The target is a FlgN family protein from Thioalkalivibrio. Its site is mostly helical, combining nonpolar side chains with many charged and polar ones, and the starting design was an 88-residue minibinder that laid two helices against it.

Target sequence: MSPEQRHAFLRSLEASIRLSHQMEDILLQETRAVESRAPEALREVVAQKQTLLQDLETESRRQRETVEAAGESYTPEGLARLFSRLESGAELEDHWQALRRSVERCNTLNQGNARLIDRDRRRVEMSIQILRGEEPGPAPTYDPYGRTQSGSRTGRRITRA

Starting binder: RDRKDEKDRRKKKKKKRKAIFEDQLQNLKALKELLKEMKEWFKEAAEEDNEDSKEDIKQLQEILEEVRLIEDRAKSAIKVFVLLEFLQ

The binder's first helix followed the target from Q111 to R132. Its second ran from target L131, past L42 and L53, to V103. Each candidate was built on and compared with the template, the best design up to that point. All structures and binding effects here are computed estimates that only experiments could confirm.

## Candidate 1: L31F+L34I+L84K

L31F+L34I+L84K ranked worse than the starting design. In the first helix, F31 added target I117 to the contact with R121, while I34 traded target E125 and I128 for R121. In the second, K84 formed a salt bridge with target E104 but left V103 and C106. The new ion pair may not have repaid the lost nonpolar contacts, although no single replacement can be blamed.

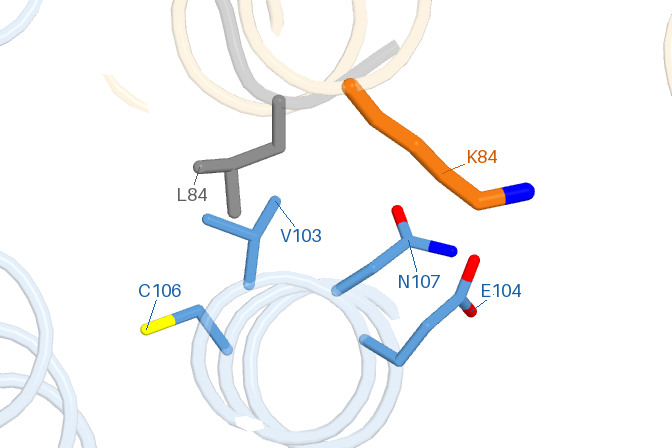
L84K beside target V103, E104, C106 and N107, with the old side chain gray, the new one orange and target residues blue. The close-ups each come from a single predicted structure, whose polar contacts are dashed; the discussion ignores those that don't recur across predictions.

## Candidate 2: Q59E+R73I+S76Y

The calculation strongly disfavored Q59E+R73I+S76Y, all in the second helix. E59 lost contact with target L131. I73 stayed against target L42 and I117 and added V46, but could not keep arginine's salt bridge with D120. Y76 exchanged a hydrogen bond to target K49 for one to Q50, also reaching V46 and L53. The added nonpolar contact apparently did not offset the combined losses.

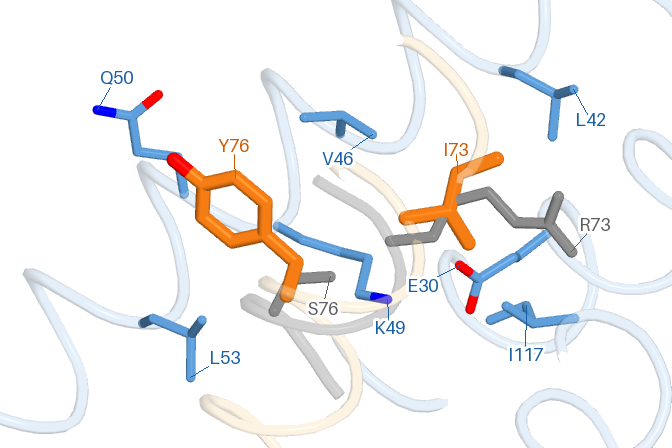
R73I and S76Y among target E30, L42, V46, K49, Q50, L53 and I117.

## Candidate 3: K13R

K13R left the ranking essentially unchanged. Lysine and arginine at this first-helix position both only grazed target E104, so one positive side chain replaced another at the margin of the site.

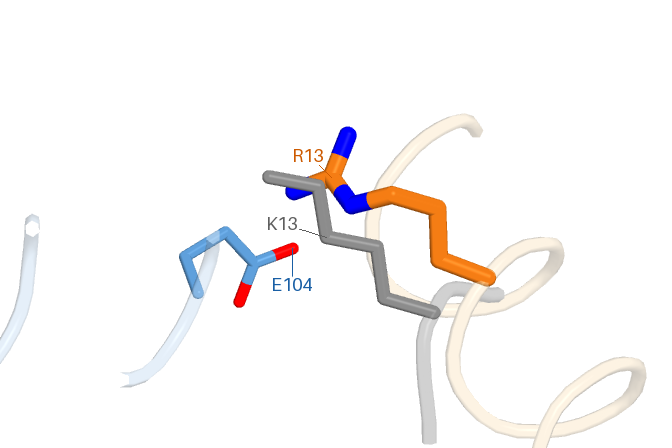
K13R near target E104.

## Candidate 4: L83Y

L83Y was predicted to strengthen binding. Near the end of the second helix, tyrosine kept leucine's contacts with target L53, L56 and E57 and added a hydrogen bond to S60. Binder K79 also gained a hydrogen bond to target Q50. A ring tipped with a hydroxyl plausibly suits this spot, where leucines border a polar side chain. This candidate became the template.

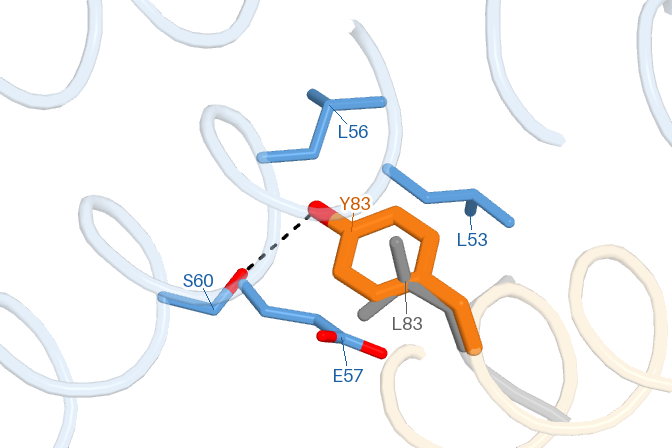
L83Y with target L53, L56, E57 and S60.

## Candidate 5: W41M+E48D+F81H

W41M+E48D+F81H ranked better still. In the first helix, the flexible, nonpolar M41 retained tryptophan's contacts with target I128 and R132 but gave up L131. Binder loop residue 48 had no lasting contact in either form, and H81, like phenylalanine, only brushed target N107 and N110. The hydrogen bond from binder K79 disappeared. These contacts do not explain the gain, and the credit cannot be divided. All three replacements joined L83Y in the template.

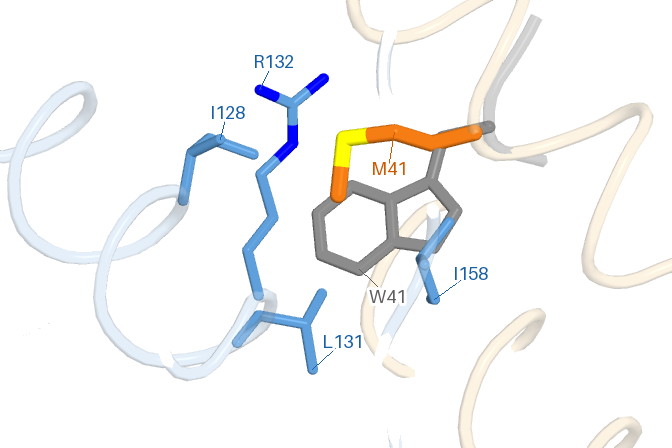
W41M with target I128, L131, R132 and I158.

## Candidate 6: K16Y

With K16Y, predicted binding stayed about level. The first-helix lysine had made no persistent contact, whereas tyrosine rested against target Q111. Extra contact at the edge of the site was not enough to displace the template.

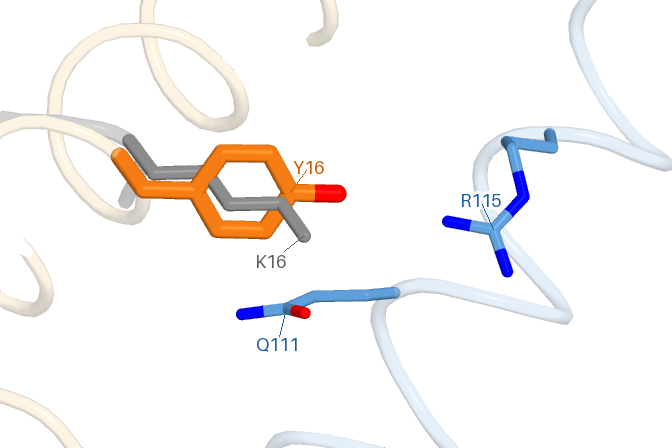
K16Y near target Q111 and R115.

## Candidate 7: Q24M

The calculation was indifferent to Q24M. Glutamine and methionine both lay against target A114 from the first helix, so the less polar side chain found no new partner.

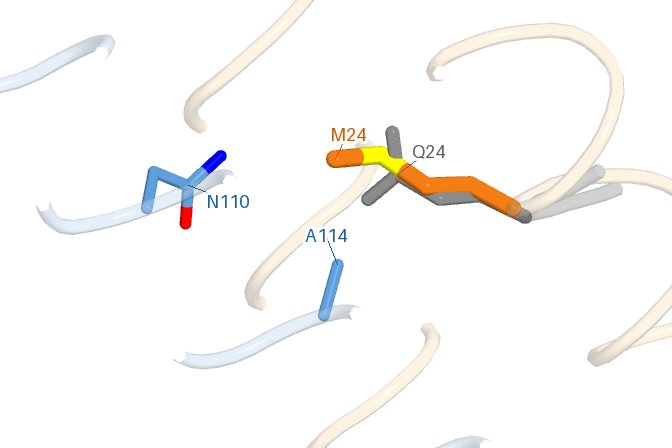
Q24M beside target N110 and A114.

## Candidate 8: M38Q

M38Q was predicted to weaken binding greatly. Methionine had rested on target I128, but glutamine met R132 instead. Farther back along the first helix, binder I20 lost target Q111, and binder N27 lost its contact with D118 and hydrogen bond to R121. A polar amide probably suits the I128 surface poorly, and the distant losses suggest that the binder shifted.

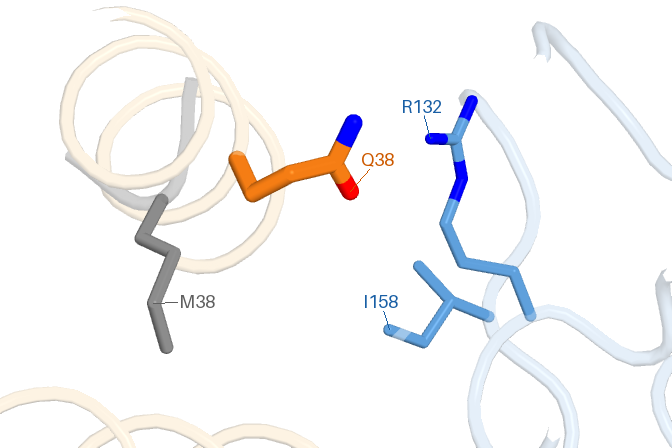
M38Q with target R132 and I158, the old binder laid onto the new pose.

## Candidate 9: E40Q

E40Q ranked about the same as the template. Neither side chain at this first-helix position engaged the target consistently, which may be why removing the charge mattered so little.

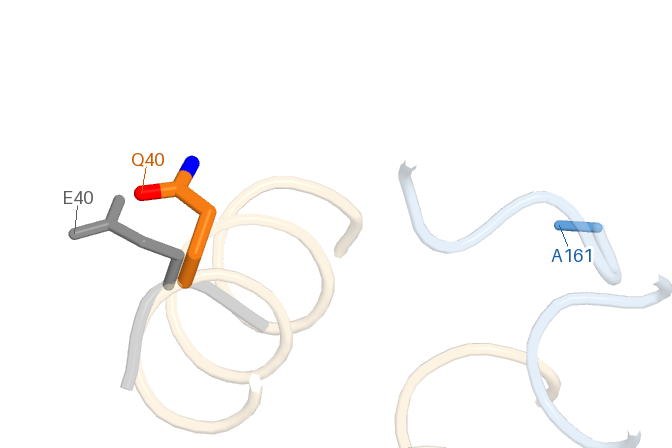
E40Q shown with target A161.

## Candidate 10: Q88M

Replacing the binder's last residue, Q88M, had no clear effect on the ranking. Methionine kept the contact with target V103, reached N107 and came with a backbone hydrogen bond to R100. Chain ends are often mobile, which could limit the value of such additions.

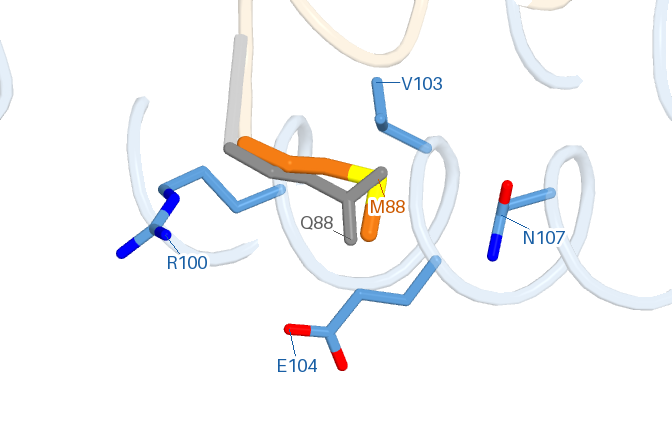
Q88M with target R100, V103, E104 and N107.

## Candidate 11: E66D

E66D was neither favored nor disfavored. Glutamate in the second helix had formed a salt bridge with target R123 and leaned on V124. The shorter aspartate lost the bridge and only skimmed V124, suggesting that this ion pair contributed little.

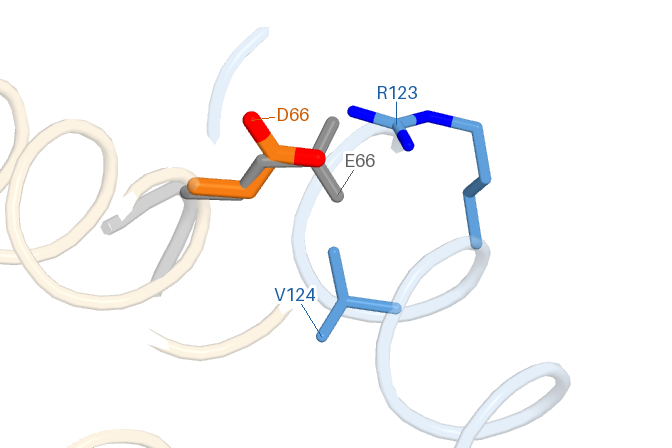
E66D beside target R123 and V124.

## Candidate 12: M41E

M41E ranked far worse. Methionine had covered target I128 and R132, while glutamate held no stable contact, despite being opposite in charge to the arginine. As with M38Q, binder I20 and N27 lost contacts, though binder F21 and Q24 gained others around target A114. Putting a charge beside nonpolar I128 likely unseated this end of the helix.

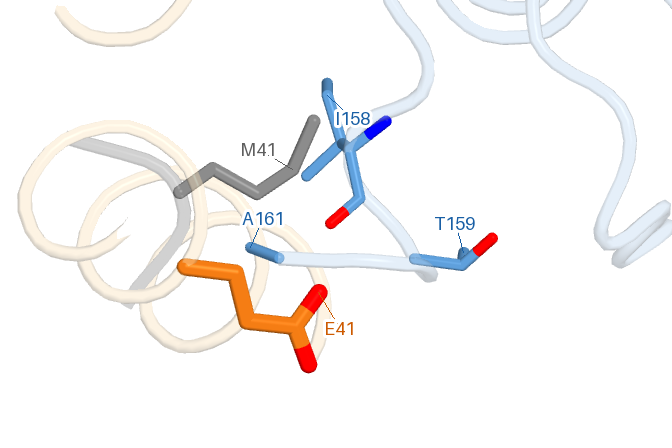
M41E with target I158, T159 and A161, the old binder laid onto the new pose.

## Candidate 13: F86T

Predicted binding hardly changed with F86T. The small threonine gave up phenylalanine's contacts with target R64 and Y74, while neighboring binder L87 picked up target W96. Either the ring added little at the end of the second helix, or the new contact compensated.

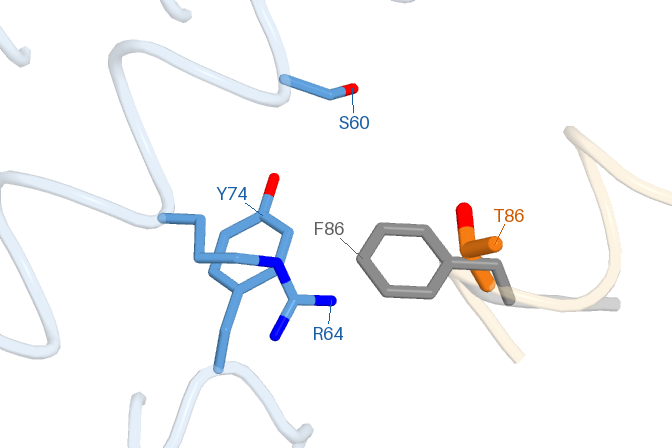
F86T with target S60, R64 and Y74.

## Candidate 14: L31I

L31I ranked level with the template. Both isomers lay against target R121, whose long hydrocarbon stem can support a nonpolar neighbor. Elsewhere, binder E37 loosened its contact with target R132 and binder R10 approached the like-charged target R100, with no evident net cost.

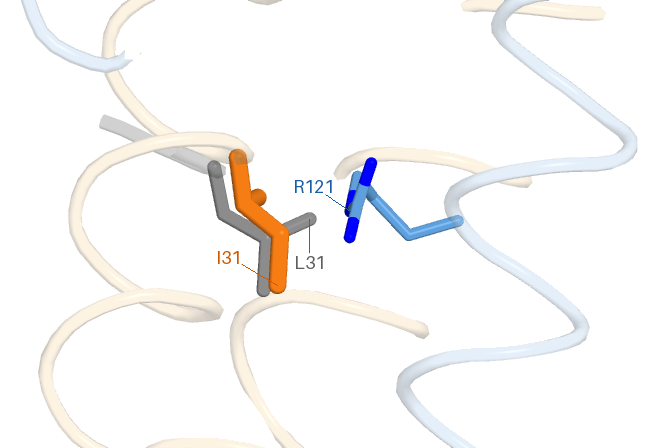
L31I against target R121.

## Candidate 15: K16Y+Q24M+I70L

K16Y+Q24M+I70L made no appreciable difference to the ranking. Y16 now only flanked target Q111 and R115, and M24 stayed on A114. In the second helix, L70 kept target D120 but exchanged R121 and V124 for I117. Binder R73 switched its salt bridge from target D120 to E30, so one pairing may have substituted for the other.

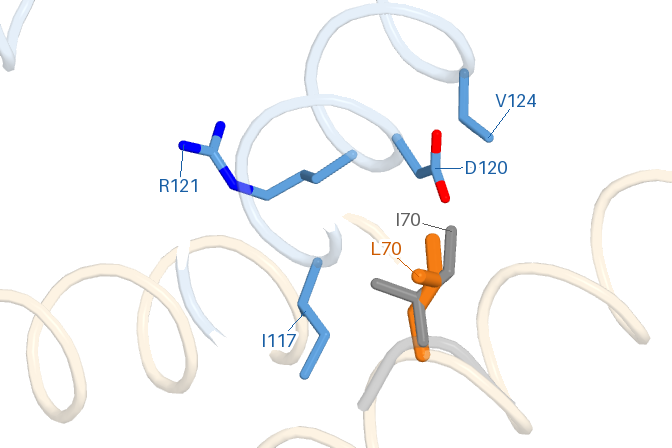
I70L among target I117, D120, R121 and V124.

## The resulting design

The best design overall was candidate 5, carrying W41M+E48D+F81H+L83Y. It ranked better than the starting binder, and its interface was predicted with confidence.

Final binder: RDRKDEKDRRKKKKKKRKAIFEDQLQNLKALKELLKEMKEMFKEAAEDDNEDSKEDIKQLQEILEEVRLIEDRAKSAIKVHVYLEFLQ

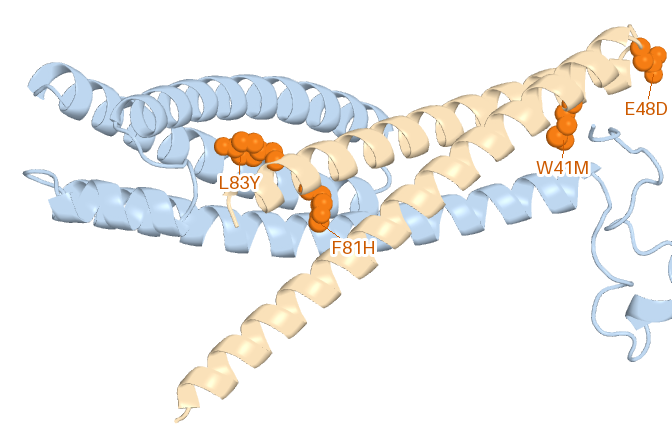
The final complex, with the target pale blue, the binder pale orange and side chains that differ from the start as orange spheres.

## What the predictions favor

The predictions favor nonpolar cover for the target's I128 and L131 patch, supplied by binder L34, M38, M41, L60 and I63. Methionine served at binder positions 38 and 41, and tryptophan also held the contact at 41. Glutamine at 38 and glutamate at 41 were each heavily disfavored, so polar or charged replacements there are best avoided.

At binder position 83, the calculation preferred tyrosine, which lay on target L53 and L56 while hydrogen bonding to S60. With less certainty, since they changed only in groups, it favors keeping leucine at binder positions 34 and 84, glutamine at 59, a small hydrogen-bonding residue at 76, and arginine at 73, which offers both nonpolar contact and a salt bridge.

The replacements tried at binder positions 13, 16, 24, 40, 66, 86 and 88, like isoleucine at 31, were tolerated without benefit. An added contact alone was a poor guide to predicted binding, and the clearest gain came from keeping a nonpolar fit while adding a hydrogen bond beside it.